User: The target is a DUF1902 domain-containing protein from Alphaproteobacteria.

Target sequence: MTREKSSSFTVTATWDAEAGVFTSQSDVPGLHVEAATFDEFVDLVRDLAPEMIADNRPDLKGPFSIHIEARRDLVLPAA

Starting nanobody: EVQLVESGGGLVQPGGSLRLSCAASGFTFSSYIMAWFRQAPGKEREGVSGIIPSSGRTYYADSVKGRFTISSDNAKNTVYLQMNSLRPEDTAVYYCAREDRFRYGLILMEFADYWGKGTLVTVSS

Backbone model:
Amino acid sequence: MTREKSSSFTVTATWDAEAGVFTSQSDVPGLHVEAATFDEFVDLVRDLAPEMIADNRPDLKGPFSIHIEARRDLVLPAA
Amino acid sequence: EVQLVESGGGLVQPGGSLRLSCAASGFTFSSYIMAWFRQAPGKEREGVSGIIPSSGRTYYADSVKGRFTISSDNAKNTVYLQMNSLRPEDTAVYYCAREDRFRYGLILMEFADYWGKGTLVTVSS
């Protein structure tokens, strides 16, 4: 049995220590979100991405898969 | 061309109500965050309320929580601000804005890319 392929997107939540939020980079067109926690970040992606994909990529059919990953760099003190 | 047209401002007594409307055109309404800002004379413009029309998630400044309600009619590309229990300090020009970025829980001027011309709300005896 062949499963129908789904479109896949990636949203990266990158920590901005100066602003104290995760900021977004993604292949979802027009998705620009920021949040203090990863859970809040995921909430915004869930709120916004479906309509942004539908509006900017009407050639794509659902269901969509969104991979959300977090990225945070640490700069460790010298002692 | 993106246009945002506010209406519904006017003079009202303290404790009264007004409903503001923001008719949006020239873009896909549901792909953005829509917000109301206000600016009282001699003060900085401040965020009042915001909505994500696609999900219905709403945000309010602490000073208006429980008194103001933001909503949208996505079929009409229109955002509303129902203002109840109005106070003299709510006197301001109210602006509709489209935001192309969003920080959870906040409505920020620097995230707005288009603004309406504003509608004046005066709360006075």

All structures and binding outcomes here are computed, with no experiment behind them.

The first trial is S31->A/Y104->I. Binder S31, in CDR1, hydrogen-bonds to target D55. Binder Y104, in CDR3, pairs backbones with target strand residue E34 and rests against A35, E40 and L44. Is this an upgrade or a downgrade?

Reply: A large predicted downgrade, with no reliable binding pose. Losing the broad aromatic ring, the serine's hydrogen bond or both may be responsible. The starting design remains the parent, the best so far on which each trial builds.

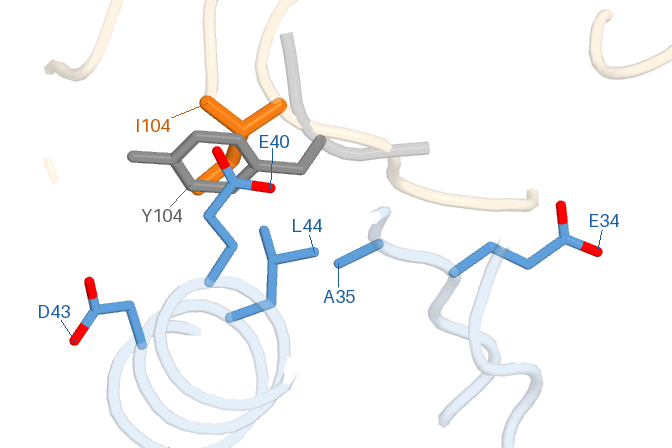
Y104->I near target E34, A35, E40 and L44, with the old side chain gray, the new one orange and target residues blue. These views use one predicted model apiece and draw its polar contacts as dashes; the description keeps to bonds found in a majority of the models.

User: Next is R57->I/Y104->A. Besides replacing that tyrosine, it changes CDR2's R57, which forms a salt bridge with target D47. Does it bind more poorly than the parent, as my colleague thinks?

Reply: Yes, far more poorly in the prediction, and its placement is uncertain. It plausibly misses the positive charge beside an acidic helix, the ring's packing, or both.

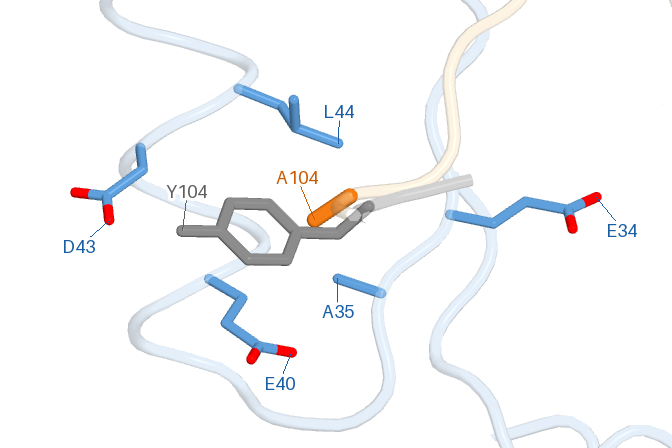
Y104->A, overlaid on the parent's pose, near target E34, A35, E40 and L44.

User: In CDR3, E99 has no steady target contact, while F102 makes backbone hydrogen bonds with target H32 and E34 and leans on L44. Does E99->L/F102->Y strengthen or weaken the complex?

Reply: It strengthens the modelled complex and becomes the parent. Y102 keeps the same contacts and L99 makes no lasting ones, so contacts don't explain the gain. Removing a negative charge may suit this acidic site.

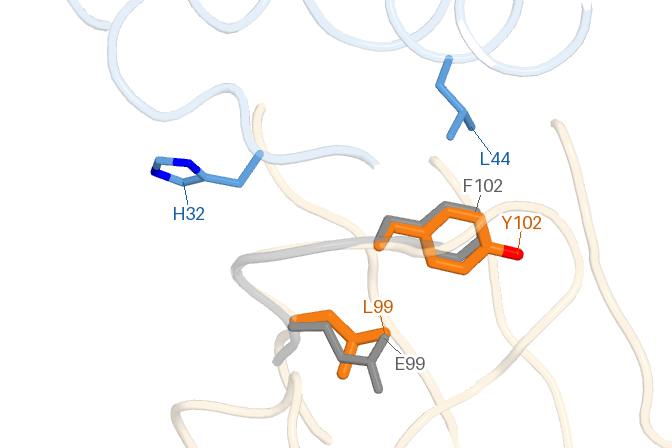
E99->L/F102->Y with target H32 and L44.

User: Binder Y102 and Y104 both pair with target E34's backbone and touch L44. How would binding shift with Y102->I/Y104->P?

Reply: It is predicted to weaken sharply, leaving no trustworthy pose. Both rings go, and proline lacks a backbone amide hydrogen, which could disrupt pairing with the target strand.

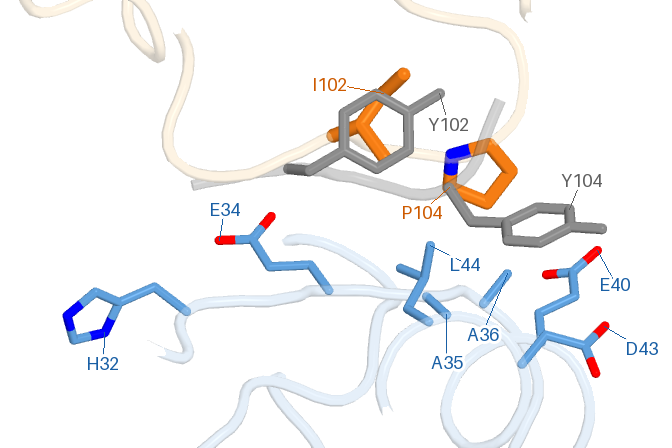
Y102->I/Y104->P, overlaid on the parent's pose, near target H32, E34, A35 and L44.

User: CDR1's T28 touches and hydrogen-bonds to target D55, and CDR3's F111 grazes target E34. Comment on whether T28->R/F111->Y favours or disfavours binding.

Reply: It favours predicted binding, and both changes carry forward. R28 forms a salt bridge with target E51 while still touching D55. Y111 settles against target E34 and hydrogen-bonds to it. Either new partner for a carboxylate could explain the gain, which comes although binder R57 stops packing against target D47.

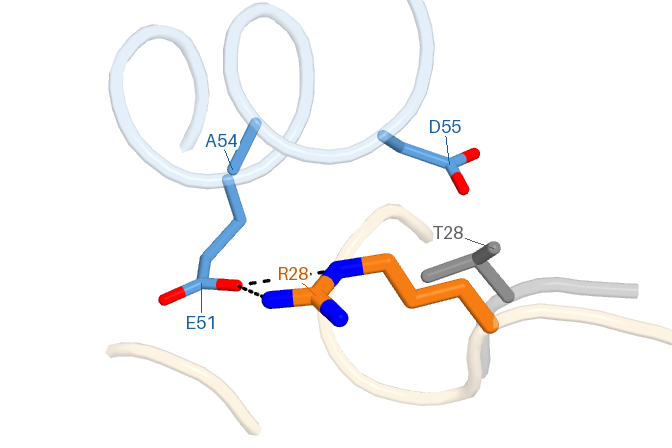
T28->R with target E51, A54 and D55.

User: Binder S31 now hydrogen-bonds to target E51's backbone and touches D55, while CDR3's R101 lies against target H32. Is S31->T/R101->Y an upgrade or a downgrade?

Reply: A steep computed downgrade. T31 touches target E51 and M52 without the hydrogen bond. Y101 keeps target H32 and bonds to E34, against which binder Y111 no longer packs. The lost bond, charge or packing may outweigh the gains, which include a salt bridge from binder R28 to target D55.

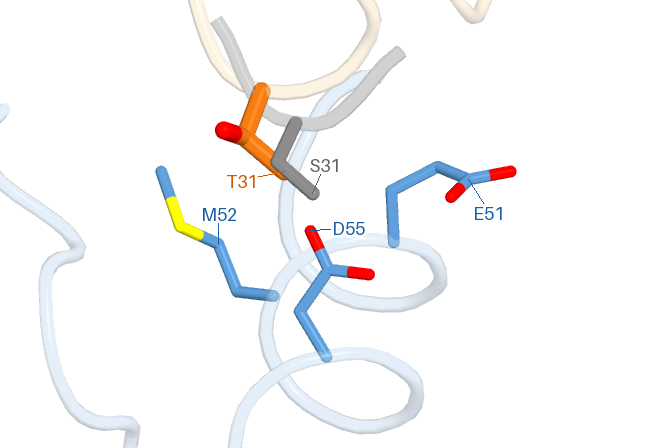
S31->T with target E51, M52 and D55.

User: R28->T/R101->G removes the arginines that meet target E51 and H32, respectively. My colleague expects poorer binding than the parent's. Is that so?

Reply: Yes, predicted binding is much poorer. T28 regains its hydrogen bond to target D55, but the E51 salt bridge goes, and G101 only brushes H32. Binder S55 and R57 also lose bonds to target D47 and D43, respectively. Less positive charge or a floppier CDR3 could be the cause.

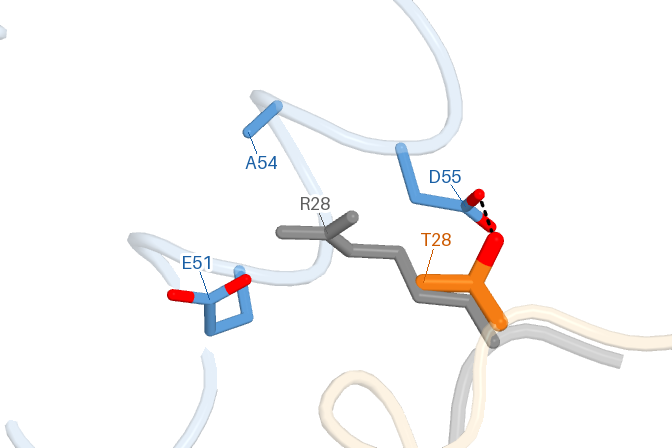
R28->T with target E51, A54 and D55.

User: Neither I33 in CDR1 nor L106 in CDR3 steadily contacts the target in the parent. Does I33->V/L106->A strengthen or weaken the complex?

Reply: It strengthens the predicted complex, giving a new parent. V33 nestles against target L48, while A106 still has no steady partner. The smaller valine may fit that hydrophobic patch of helix better, though its effect can't be separated from the alanine's.

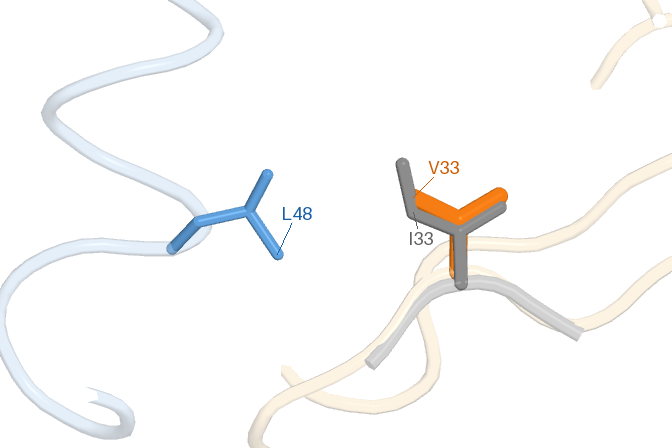
I33->V with target L48.

User: CDR1's Y32 skims target L48 and D55, and CDR2's S55 hydrogen-bonds to target D47. How would binding shift with Y32->M/S55->I?

Reply: It is expected to weaken greatly. M32 has no stable contact, and I55 lies against target D47 and L48 without the hydrogen bond. Binder R28 and S30 also lose their bonds to target E51. Added hydrophobic contact seems a poor substitute for these polar links.

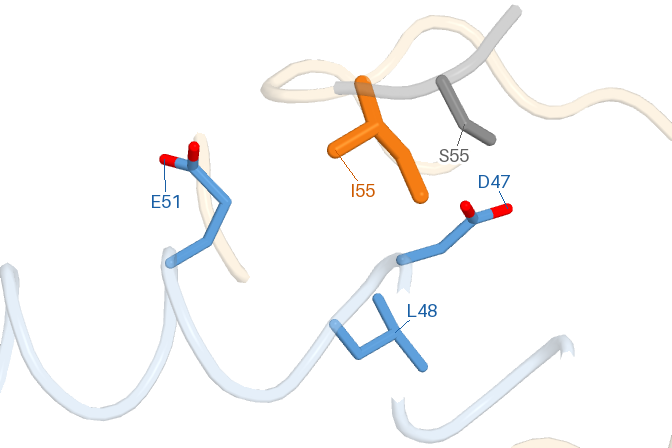
S55->I with target D47, L48 and E51.

User: Y102->D/Y104->I replaces both binder tyrosines that run along the target strand and cover L44. Does it favour or disfavour binding?

Reply: It heavily disfavours modelled binding, and no convincing pose emerges. Aspartate would bring a negative charge toward hydrophobic target L44 in an already acidic site, and isoleucine may not fill a ring's space.

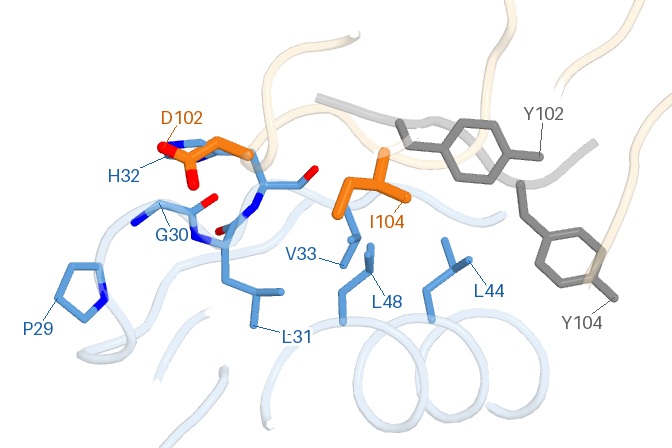
Y102->D/Y104->I, overlaid on the parent's pose, near target H32, V33, L44 and L48.

User: Binder S31 bonds to target E51's backbone and now touches M52, while binder R57 forms salt bridges with target D43 and D47. Is S31->F/R57->H an upgrade or a downgrade?

Reply: A major downgrade, as predicted for binding. F31 reaches target M52, D55 and N56 but gives up the hydrogen bond, and H57 scarcely meets D47. Binder V33, I52 and S55 lose contacts too. Histidine is probably too short and too weakly charged to bridge the aspartates, and the bulky phenylalanine may displace its neighbours.

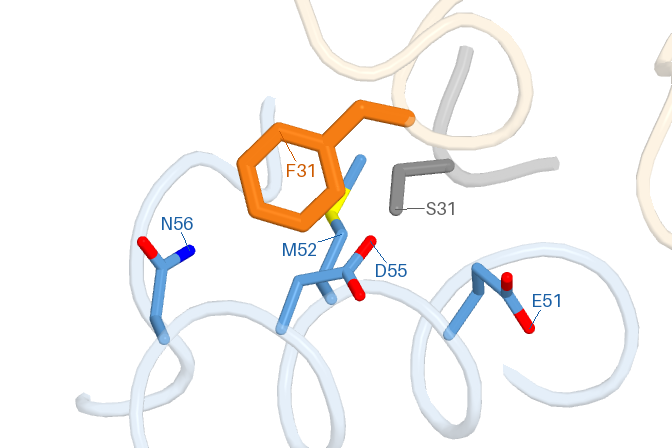
S31->F with target E51, M52, D55 and N56.

User: CDR2's S54 hydrogen-bonds to target D47's backbone, and binder Y104 covers target A35, E40 and L44. Is it true, as my colleague suspects, that S54->R/Y104->S binds more poorly?

Reply: Yes, computed binding is weaker. R54 trades its hydrogen bond for a salt bridge with target E51 and contact with P50. S104 keeps the backbone pairing and target A35 but loses E40 and L44. The new salt bridge may partly offset the missing ring.

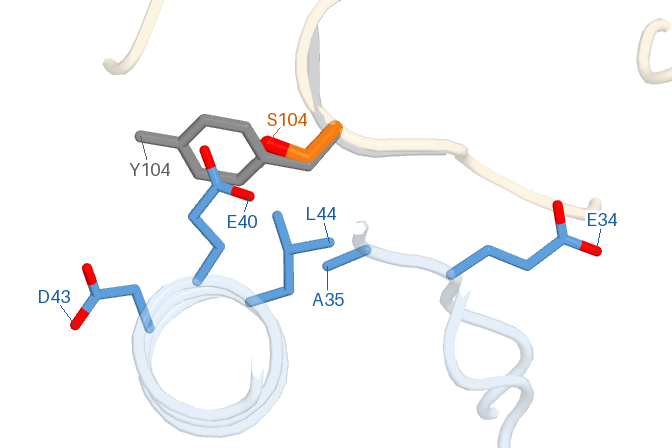
Y104->S with target E34, A35, E40 and L44.

User: Y32->V/Y104->H alters that same ring, along with the binder tyrosine lightly touching target L48 and D55. Does it strengthen or weaken the complex?

Reply: It weakens the predicted complex considerably. H104 retains the tyrosine's contacts and V32 still grazes target L48. Binder S31 loses its bond to target E51, while binder R28 gains a salt bridge to D55. These contacts don't readily explain so large a drop.

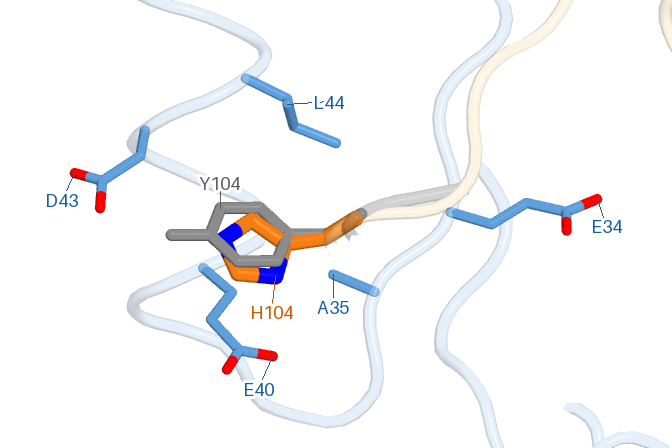
Y104->H with target E34, A35, E40 and L44.

User: Binder R57 bridges target D43 and D47, and binder R101 rests on target H32. How would binding shift with R57->Y/R101->G?

Reply: It is predicted to fall steeply, with no dependable pose. Removing two positive charges likely reduces attraction to this acidic surface, and glycine may loosen CDR3.

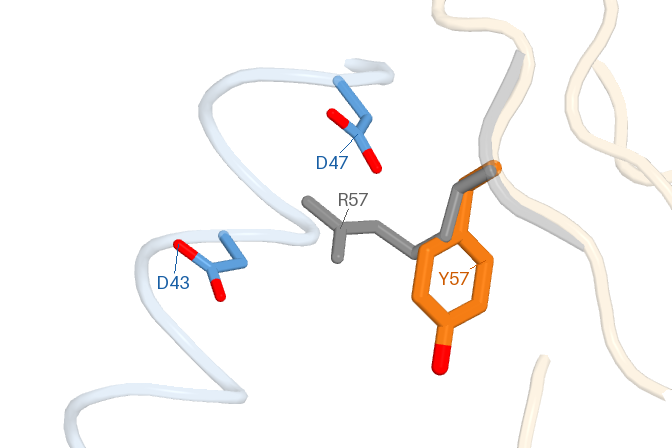
R57->Y, overlaid on the parent's pose, near target D43 and D47.

User: Binder S54 bonds to target D47's backbone, and binder Y102 meets target H32, E34 and L44. Comment on whether S54->R/Y102->D favours or disfavours binding.

Reply: It strongly disfavours predicted binding, and the binder can't be placed with confidence. R54 is compatible with a pose when paired with S104, so suspicion falls on swapping the ring at 102 for an acid, though this isn't isolated.

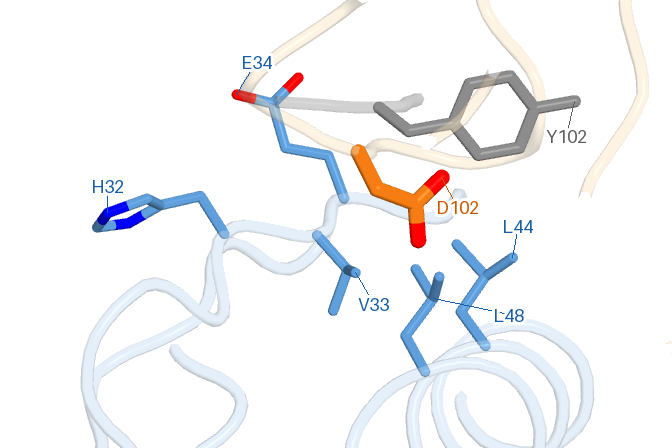
Y102->D, overlaid on the parent's pose, near target H32, E34, L44 and L48.

User: CDR2's I52 sits against target D47 and L48. CDR3's R103 touches target V21 and forms a salt bridge with E34. Is I52->M/R103->K an upgrade or a downgrade?

Reply: A severe computed downgrade, without a settled pose. Hydrophobicity and charge are preserved, so shape may matter, whether isoleucine's branching or arginine's flat guanidinium group.

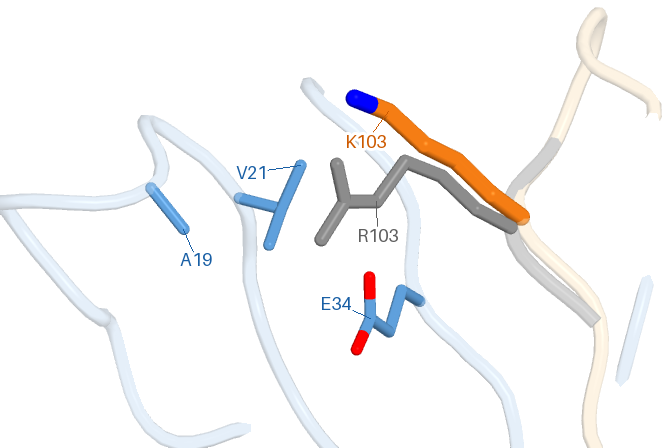
R103->K with target A19, V21 and E34.

User: S55->V/R57->Y replaces two binder side chains bonded to target D47, the arginine also reaching D43. My colleague thinks it binds more poorly than the parent. What is your view?

Reply: The prediction agrees, by a wide margin. V55 touches target D47 and L48, and Y57 touches L44 and hydrogen-bonds to D47. However, the salt bridges and the serine's bond vanish, and binder S30 and S31 lose their bonds to target E51. This helix apparently prefers the hydroxyl and positive charge.

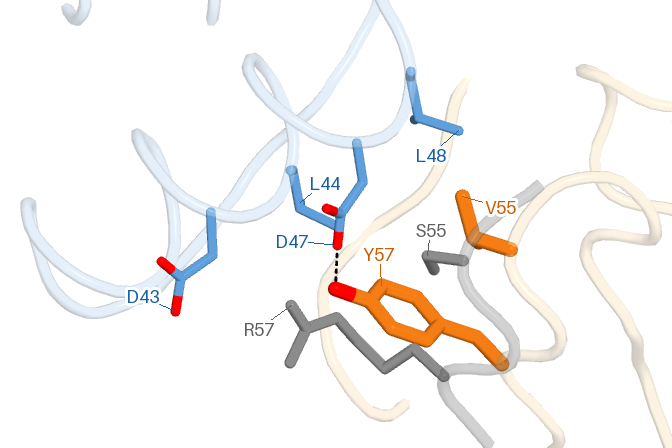
S55->V/R57->Y with target D43, L44, D47 and L48.

User: Binder R101 and Y102 both meet target H32, with the tyrosine also engaging E34 and L44. Does R101->N/Y102->K strengthen or weaken the complex?

Reply: It greatly weakens the modelled complex, leaving the pose unresolved. Net charge is unchanged, which suggests that the charge's position or the aromatic packing matters.

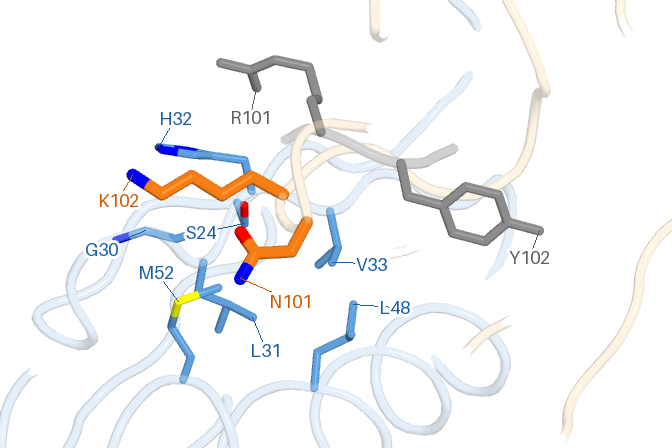
R101->N/Y102->K, overlaid on the parent's pose, near target H32, V33, L48 and M52.

User: Which design is best overall, and what does this target want from a binder?

Reply: The best carries T28->R/I33->V/E99->L/F102->Y/L106->A/F111->Y and is predicted to bind far better than the start, with a confidently modelled interface.

Final sequence: EVQLVESGGGLVQPGGSLRLSCAASGFRFSSYVMAWFRQAPGKEREGVSGIIPSSGRTYYADSVKGRFTISSDNAKNTVYLQMNSLRPEDTAVYYCARLDRYRYGAILMEYADYWGKGTLVTVSS

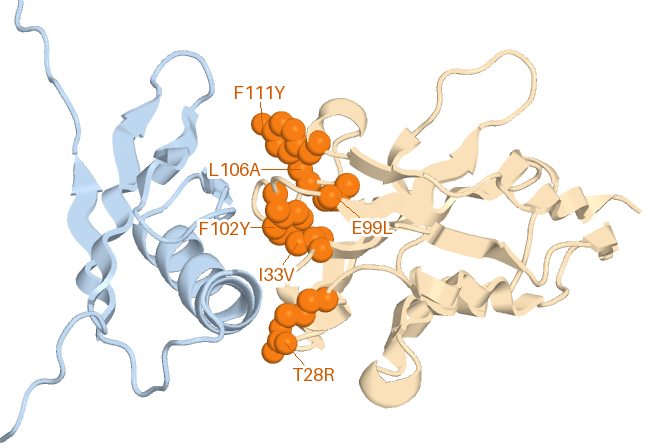
The final complex, with the target pale blue, the binder pale orange and side chains that differ from the start as orange spheres.

The predictions favour a CDR3 that pairs its backbone with target H32 and E34 and lays aromatic rings at 102 and 104 against target L44, with tyrosine at both in the best design. Alongside them, binder R101 rests on target H32, while binder R103 and Y111 offer a positive charge and a hydroxyl to target E34.

Along the target's acidic helical face, they favour arginine at binder 28 for target E51 and at binder 57 for target D43 and D47. Small serines at binder 30, 31, 54 and 55 supply hydrogen bonds, and branched hydrophobic residues at binder 33 and 52 cover target L48.

They disfavour variants that replace either tyrosine at 102 or 104 with a non-aromatic residue, put histidine at 104, remove interface arginines or enlarge the serines, even where new contacts appear. Because every trial pairs two changes, these preferences at single positions remain inferences.